Reading a glyoxalase binder, one edit at a time

The target is a glyoxalase from Phaeodactylibacter, and the chain shown may be only one domain of it: MTDDQKISIRPEVLTKDIESTPAEHFQNATLRPVLKLQNELLQAVFLHMMDKRKVSFRQQSPQDQAAQIKHSLSKDKRLRFQLLGVVIGQFTTAEYTEFLALEQEAVRRIFTMMAQRLKDGLIKTT
The binder is a 65-residue miniprotein with three helices, and it starts as: DGESPYEIRGYTAFGYLQSNPELLKDPRLKESFKKTLAALNDESVSDEEFFALLNEFLKIYEEVQ

Structure prediction before any mutation:
Amino acid sequence: MTDDQKISIRPEVLTKDIESTPAEHFQNATLRPVLKLQNELLQAVFLHMMDKRKVSFRQQSPQDQAAQIKHSLSKDKRLRFQLLGVVIGQFTTAEYTEFLALEQEAVRRIFTMMAQRLKDGLIKTT
Amino acid sequence: DGESPYEIRGYTAFGYLQSNPELLKDPRLKESFKKTLAALNDESVSDEEFFALLNEFLKIYEEVQ
Repeated sequence: MTDDQKISIRPEVLTKDIESTPAEHFQNATLRPVLKLQNELLQAVFLHMMDKRKVSFRQQSPQDQAAQIKHSLSKDKRLRFQLLGVVIGQFTTAEYTEFLALEQEAVRRIFTMMAQRLKDGLIKTT
Repeated sequence: DGESPYEIRGYTAFGYLQSNPELLKDPRLKESFKKTLAALNDESVSDEEFFALLNEFLKIYEEVQ
């Protein structure tokens, strides 16, 4: 998939053009659209890993589900590797270079945003 | 987070190559990538076995830069 094709399939994300750091710019211009695009796949990868770890995630209470998401995204190195790949695979060449310049700060922002998306998508409320 | 800068660079390269496999030119890197990708998707491969393969990929990747 070309860089133009990657951009063309991304959902529209409303952000304000406010003075920001390079990491905040990357978060708004790249991470928000890519995480929104990949939302369902990220959920599927997470749930598949819960099955592999023999975690009965769907039977957990909402509070335990939230704790499980937080724990797995911080401590499960194989899951972290898979989820990062889902996100990074959608970067353009320029975004890949920008990501490498940010390194650990960008990774931290990815998992913070991803944790919220998984909670919103997987924890059921009545 | 828990990843070192070295790991981040290698993990980033691996993720990018998954979506851009035509960029795999070096035969050793290509073979190592294939093995690591197969292990990633294999539920019988332990975490320790997977990361041993991934670390070999990262070593080769760094050598062919």

The site on the target is mostly helical and has two characters. One part is greasy and aromatic, with F81, L84, I88, Y96, F99, L100 and V107. Around it lies a polar, largely basic region with H48, K52, R53, K77, R78 and R80, while E103 and D76 supply negative charge. The binder's helix 1 lies along the greasy part. Its helix 3, and the loop leading into it, face the basic region and F81.

The structures here are modelled, and every verdict on binding is also computed, from how a structure prediction model rates the interface; nothing has been measured. Each mutant is compared with the working design, meaning the best version so far. An edit is kept only if the mutant is predicted to be better.

Q: Say we engineer E3D into the binder. Gain, loss, or no real change in predicted binding?

A: Loss, and a large one by prediction, so E3 stays. In the working design, E3 sits in the loop before helix 1, where it forms a salt bridge with the target's R80 and a backbone H-bond to the target's Q104. D3 keeps the salt bridge but loses the backbone bond. The binder's R9 and E43 also lose their polar contacts with the target's E103 and H48. Aspartate has the same charge on a shorter side chain, so length probably matters here as well as charge.

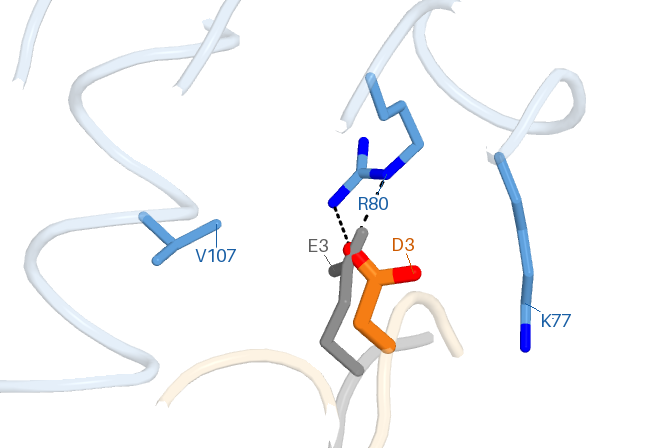
Close-up of E3D, with the target's K77, R80 and V107 drawn; the old side chain is gray, the new one orange and the target's residues blue. Here and below, any dashes link polar atoms that lie close in one sampled model; the discussion ignores those that don't recur across predictions.

Q: Determine whether predicted binding rises after R9Y.

A: No, it is predicted to fall, so the edit is dropped. R9, on helix 1, forms a salt bridge with the target's E103. Y9 has no charge to offer that glutamate and makes only slight contact with the target's L100. The likely reason is that an aromatic ring can't replace a positive charge beside an acid.

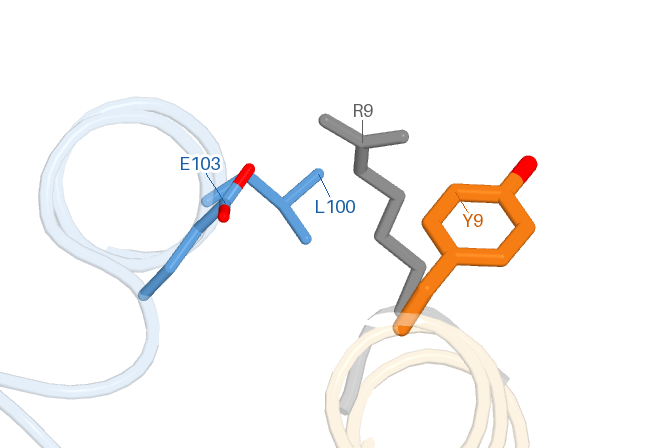
Close-up of R9Y, with the target's L100 and E103 drawn.

Q: Answer with up, down, or flat: how does the E3R mutant affect predicted binding?

A: Down, by a wide margin in the model's ranking, and E3 is retained. The edit reverses the charge facing the target's R80, so a salt bridge becomes two positive charges close together. The backbone H-bond to the target's Q104 goes too, as do the contact between the binder's I8 and the target's V107 and the polar contacts of R9 and E43. Repulsion between like charges is a plausible cause.

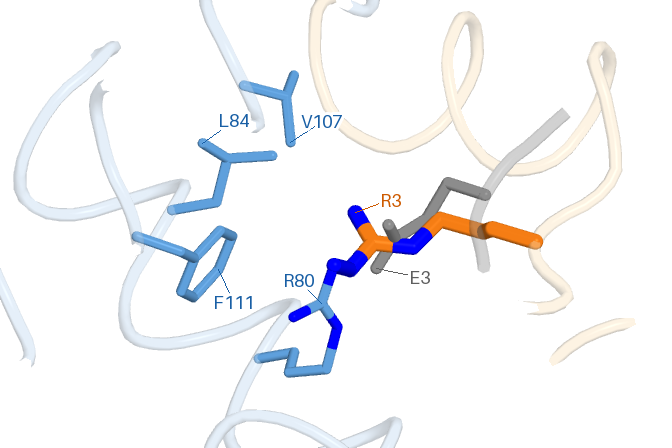
Close-up of E3R, with the target's R80, L84, V107 and F111 drawn.

Q: In terms of predicted binding, is the D47I mutant an improvement or a regression over the working design?

A: A regression, according to the prediction, and D47 remains. This residue is at the start of helix 3, where it forms salt bridges with the target's R53 and R78, despite having the target's acidic D76 nearby. I47 lies against K77 and R78 but can't pair with their charges. The binder's E43 picks up a salt bridge with the target's K52, which doesn't make up the difference. A greasy side chain is probably a poor match for such a basic patch.

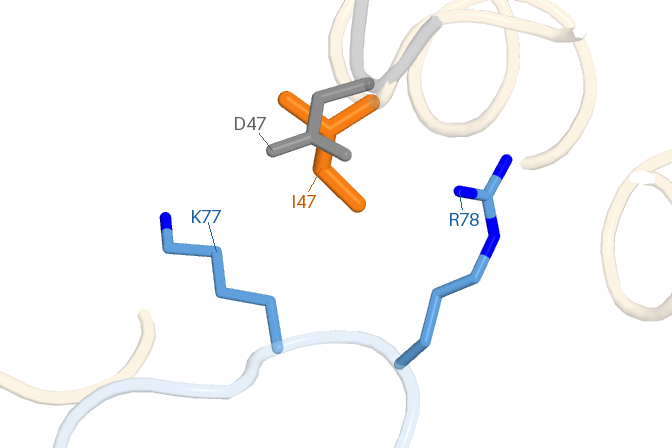
Close-up of D47I, with the old binder laid onto the new pose and the target's K77 and R78 drawn.

Q: Is the S4P mutant predicted to be the better binder here?

A: No, it is predicted to be far worse, and S4 stays. S4 touches the target's Q104 only lightly, and P4 has no lasting contact at all, so the direct change is small. The losses lie further along: the binder's T12 no longer reaches the target's L100, S19 loses its H-bond to the backbone of G89, and E43 loses H48. Proline is a stiff residue, so it may shift the chain leading into helix 1, though the contacts alone don't prove it.

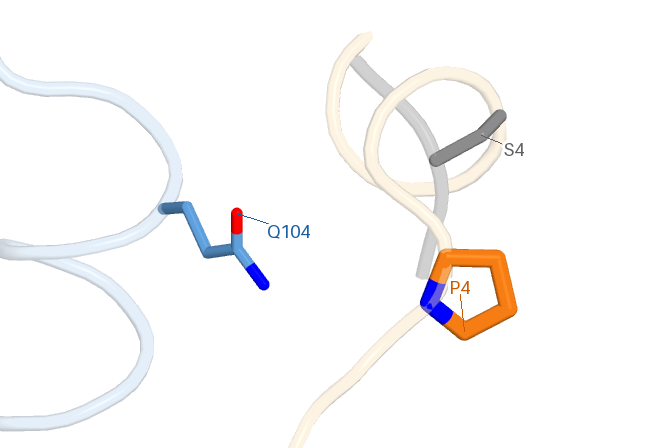
Close-up of S4P, with the target's Q104 drawn.

Q: Say we engineer R9E into the binder. Gain, loss, or no real change in predicted binding?

A: Loss, as modelled, and R9 is kept. The edit places a negative charge where a positive one was paired with the target's E103. E9 finds no stable partner on the target, and the binder's T12 loses its contacts with Y96 and L100. An acid facing an acid is likely to be unfavorable.

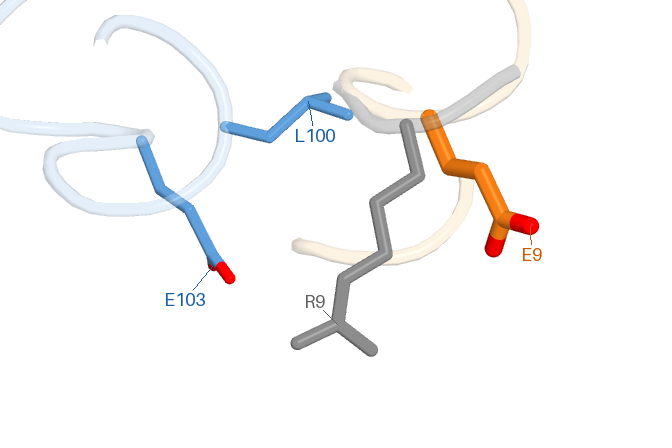
Close-up of R9E, with the target's L100 and E103 drawn.

Q: Determine whether predicted binding rises after A39Y.

A: No, it stays about flat in the prediction, so the edit isn't carried forward. A39 is on helix 2 and meets the target through a backbone H-bond to R78. Y39 keeps that bond, and its large side chain adds no contact of its own. That probably explains why so big a change in size matters so little here.

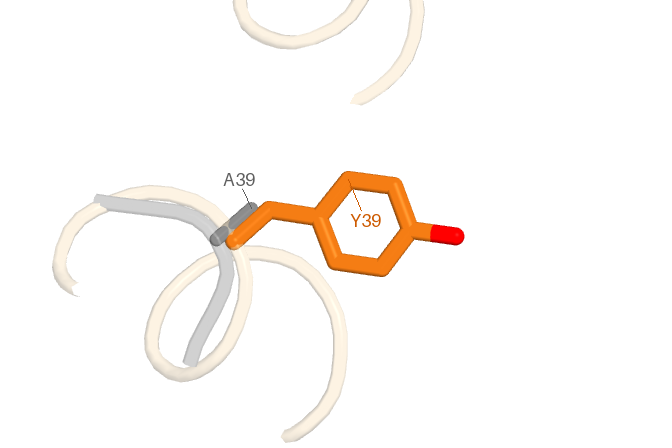
Close-up of A39Y, where no target residue is close enough to be drawn.

Q: Answer with up, down, or flat: how does the Y11I mutant affect predicted binding?

A: Flat; the two are expected to bind about equally well, and the working design keeps Y11. On helix 1, Y11 rests against the target's F81. I11 does the same and also reaches L84. Elsewhere, the binder's R9, E43 and D47 each lose a polar contact. The greasy surface around F81 seems able to accept either an aromatic or an aliphatic side chain.

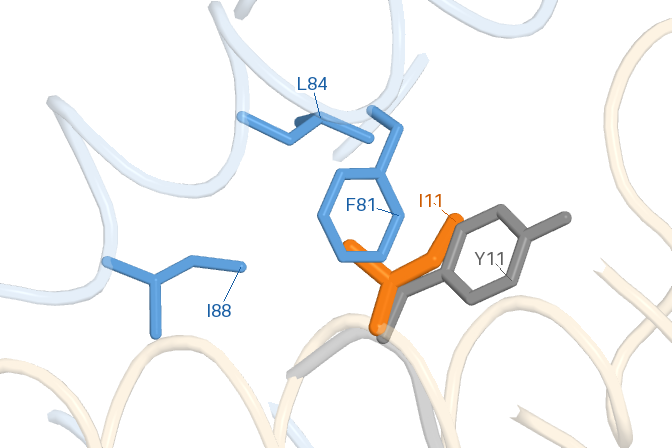
Close-up of Y11I, with the target's F81, L84 and I88 drawn.

Q: In terms of predicted binding, is the R9V mutant an improvement or a regression over the working design?

A: A regression in the computed ranking, so R9 survives again. V9 has only a faint contact with the target's L100, and the salt bridge with E103 is gone. Like Y9 and E9, it lacks the positive charge, which is the simplest explanation that covers all three.

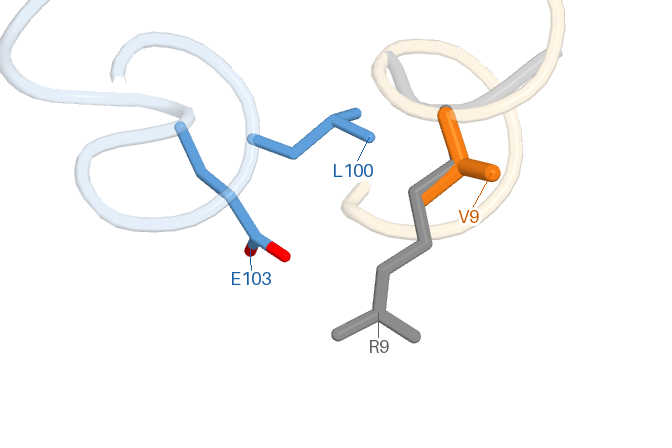
Close-up of R9V, with the target's L100 and E103 drawn.

Q: Is the T12S mutant predicted to be the better binder here?

A: Yes, it is predicted to be better, and it becomes the working design. T12 sits mid-helix 1 against the target's I88, Y96, F99 and L100. S12 is smaller and touches only I88 and F99, yet the neighboring A13 gains a backbone H-bond to the target's Y96. The smaller side chain may let the helix settle closer at this point.

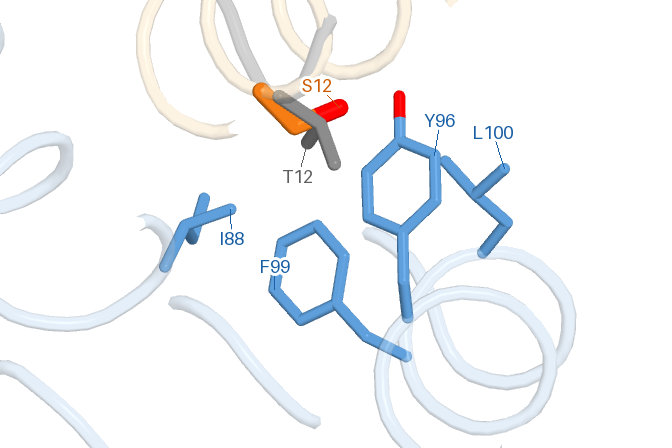
Close-up of T12S, with the target's I88, Y96, F99 and L100 drawn.

Q: Say we engineer S12V+F50Y into the binder. Gain, loss, or no real change in predicted binding?

A: Loss, and the model rates it a large one; both edits are dropped. V12 regains contact with the target's Y96 and L100, but A13 loses its backbone H-bond to Y96 and S19 loses its bond to the backbone of G89. On helix 3, Y50 still touches the target's R78 but no longer F81. Extra bulk at position 12 may be part of the problem, but the edits were made together, so neither can be blamed alone.

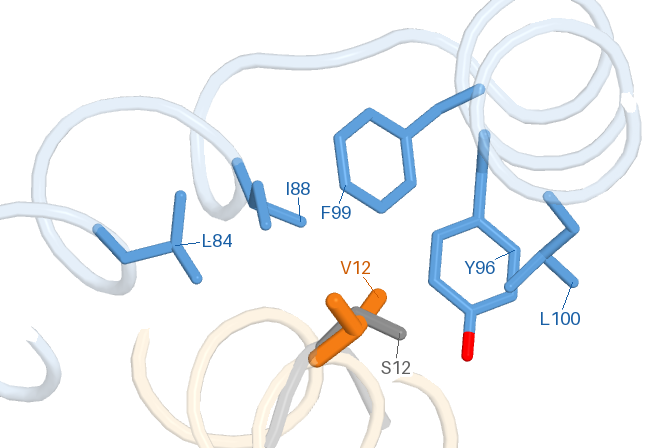
Close-up of S12V, with the target's L84, I88, Y96, F99 and L100 drawn.

Q: Determine whether predicted binding rises after S12R+L54G.

A: No, it is predicted to fall steeply, and the working design is unchanged. R12 makes more contacts than S12 did, touching the target's I88, Y96, F99 and L100 and bonding to the backbone of L100. On helix 3, though, G54 has no side chain to replace L54's contact with the target's F81. The binder's I8 also loses F99 and E103. A large charged residue in a greasy area and a lost greasy contact could each contribute, and this pair can't separate them.

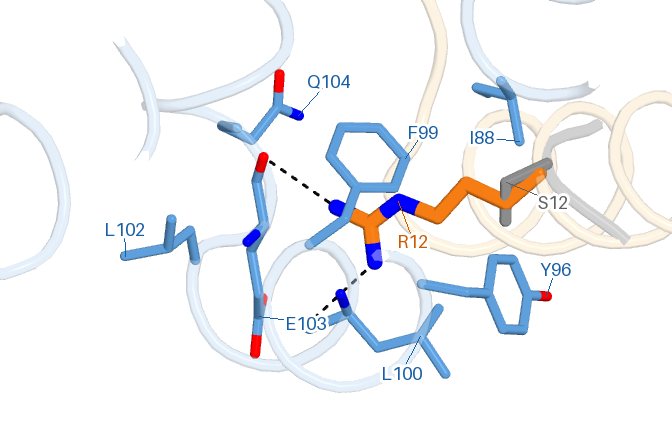
Close-up of S12R, with the target's I88, Y96, F99, L100, L102, E103 and Q104 drawn.

Q: Answer with up, down, or flat: how does the G10I mutant affect predicted binding?

A: Down, by the model's estimate, so G10 stays. Neither G10 nor I10 has a stable contact with the target, and nearby Y11 and S12 even gain one each, with L84 and Y96. The contacts therefore don't explain the result.

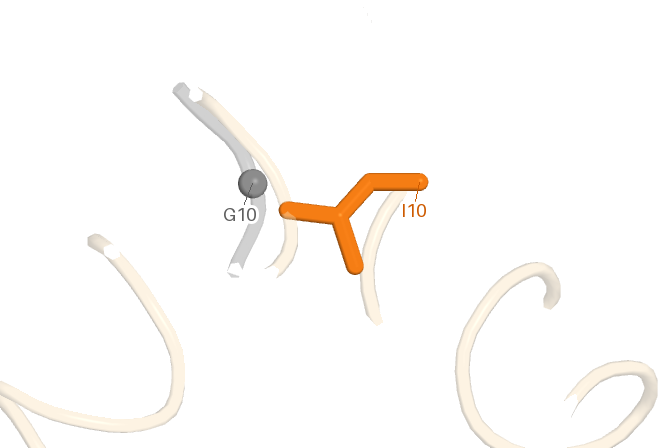
Close-up of G10I, where no target residue is close enough to be drawn.

Q: In terms of predicted binding, is the L40K+E43A mutant an improvement or a regression over the working design?

A: An improvement, by prediction, and both edits are carried forward. At the end of helix 2, K40 keeps L40's contact with the target's F81 but gives up Q82. In the loop that follows, A43 loses E43's H-bond to the target's H48 and only grazes K52. Contacts are lost at both positions, so they don't explain the gain, and nothing shows which edit brings it.

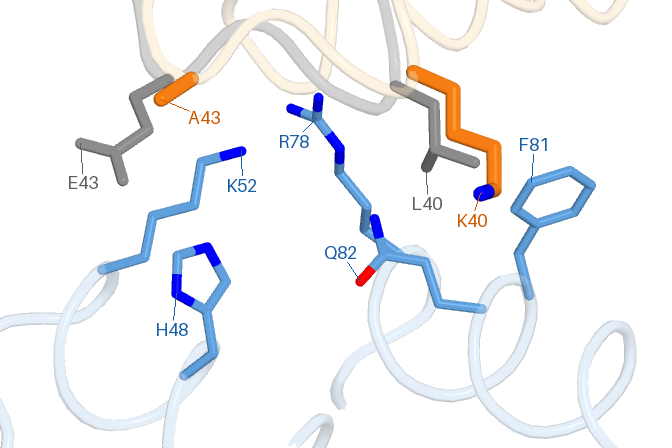
Close-up of L40K+E43A, with the target's H48, K52, R78, F81 and Q82 drawn.

Q: Is the A43D mutant predicted to be the better binder here?

A: Yes, it is predicted to be better, and D43 joins the working design. The small, nonpolar A43 had little to offer this polar corner. D43 forms an H-bond with the target's H48, as E43 did originally. A polar, acidic side chain probably suits a spot beside a histidine and a lysine better than a methyl group does.

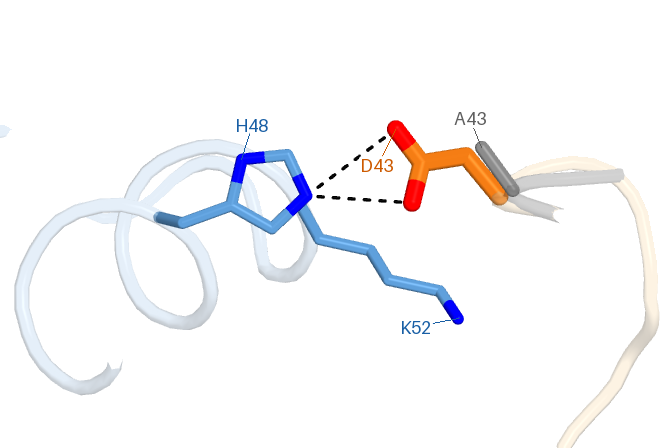
Close-up of A43D, with the target's H48 and K52 drawn.

Q: Say we engineer E3Q into the binder. Gain, loss, or no real change in predicted binding?

A: Loss, again a large one in the prediction, and E3 is kept. Q3 is similar in size to E3 and still H-bonds to the target's R80, but it has no charge, so the salt bridge is gone. The backbone H-bond to Q104 disappears as well, and the binder's I8 loses F99, E103 and V107. R9 gains a salt bridge with E103, which isn't enough to compensate. Similar size without the charge appears not to be enough.

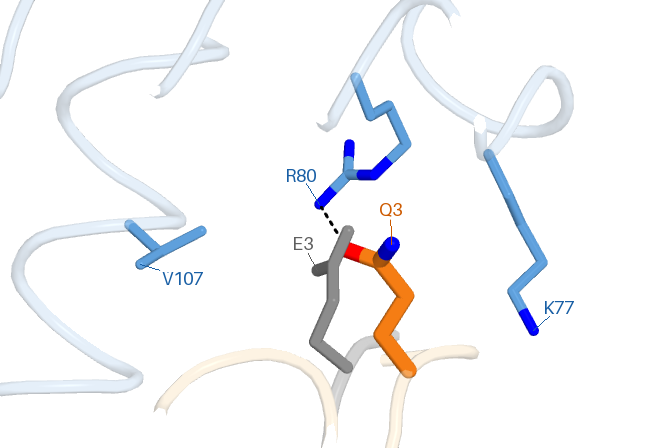
Close-up of E3Q, with the target's K77, R80 and V107 drawn.

Q: Determine whether predicted binding rises after A39W.

A: No, it is predicted to fall, and A39 stays. In the current working design, A39 has only a light contact with the target's R78. W39 makes a backbone H-bond to that arginine, so on contacts alone the edit looks helpful. The contacts leave the drop unexplained.

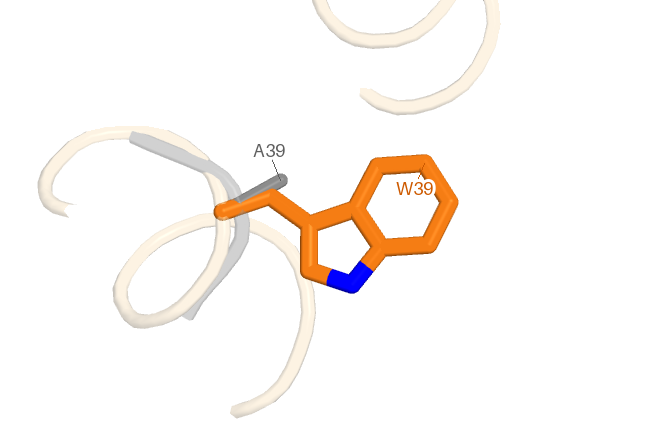
Close-up of A39W, where no target residue is close enough to be drawn.

Q: Answer with up, down, or flat: how does the Y61F mutant affect predicted binding?

A: Flat; the prediction puts the two about level, and Y61 remains. Late in helix 3, Y61 began with an H-bond to the target's Y96, but in the current working design it only brushes that residue. F61 has no steady contact. Losing a hydroxyl that was doing little probably costs little.

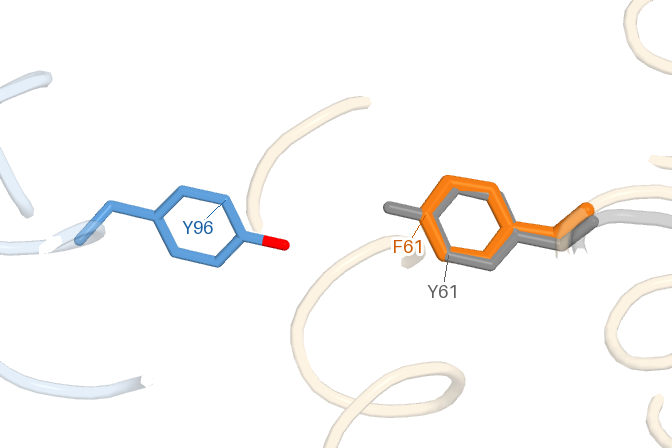
Close-up of Y61F, with the target's Y96 drawn.

The best design overall carries T12S, L40K and E43D relative to the start, and it is predicted to be far better than the starting binder: DGESPYEIRGYSAFGYLQSNPELLKDPRLKESFKKTLAAKNDDSVSDEEFFALLNEFLKIYEEVQ

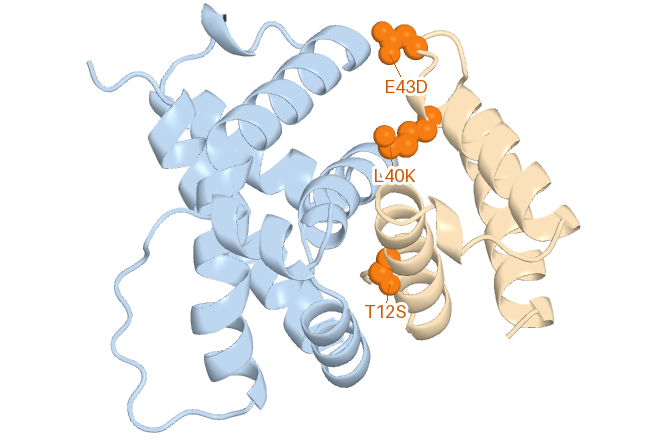
The whole final complex, with the target in pale blue, the binder in pale orange and the side chains that differ from the start as orange spheres.

What does this target want from a binder? The predictions most clearly favor glutamate at position 3, facing the target's R80 and Q104: a shorter acid, a neutral look-alike and a reversed charge all cost a great deal. They also favor an acid at position 47, beside R53 and R78, though isoleucine is the only alternative tried. At position 43, aspartate beats alanine next to H48, but it was never compared directly with the original glutamate.

Along the greasy part of the site, small is favored at position 12, where serine beats threonine. Valine and arginine fared badly there, but each came with a second edit on helix 3. Those same pairs hint, without proving it, that F50 and L54 are worth keeping against F81. Position 11 accepts tyrosine or isoleucine, and position 61 accepts tyrosine or phenylalanine.

Arginine is favored at position 9 over tyrosine, glutamate and valine. Its salt bridge with E103 is absent from the final model, however, so the reason is less certain than the preference. Lysine at position 40 arrived together with another edit, so its own value is unknown.

The predictions advise against proline at position 4, isoleucine at position 10 and tryptophan at position 39, even though direct contacts explain little of those losses. Contact totals are a poor guide here: some mutants gain contacts and are still predicted to bind worse.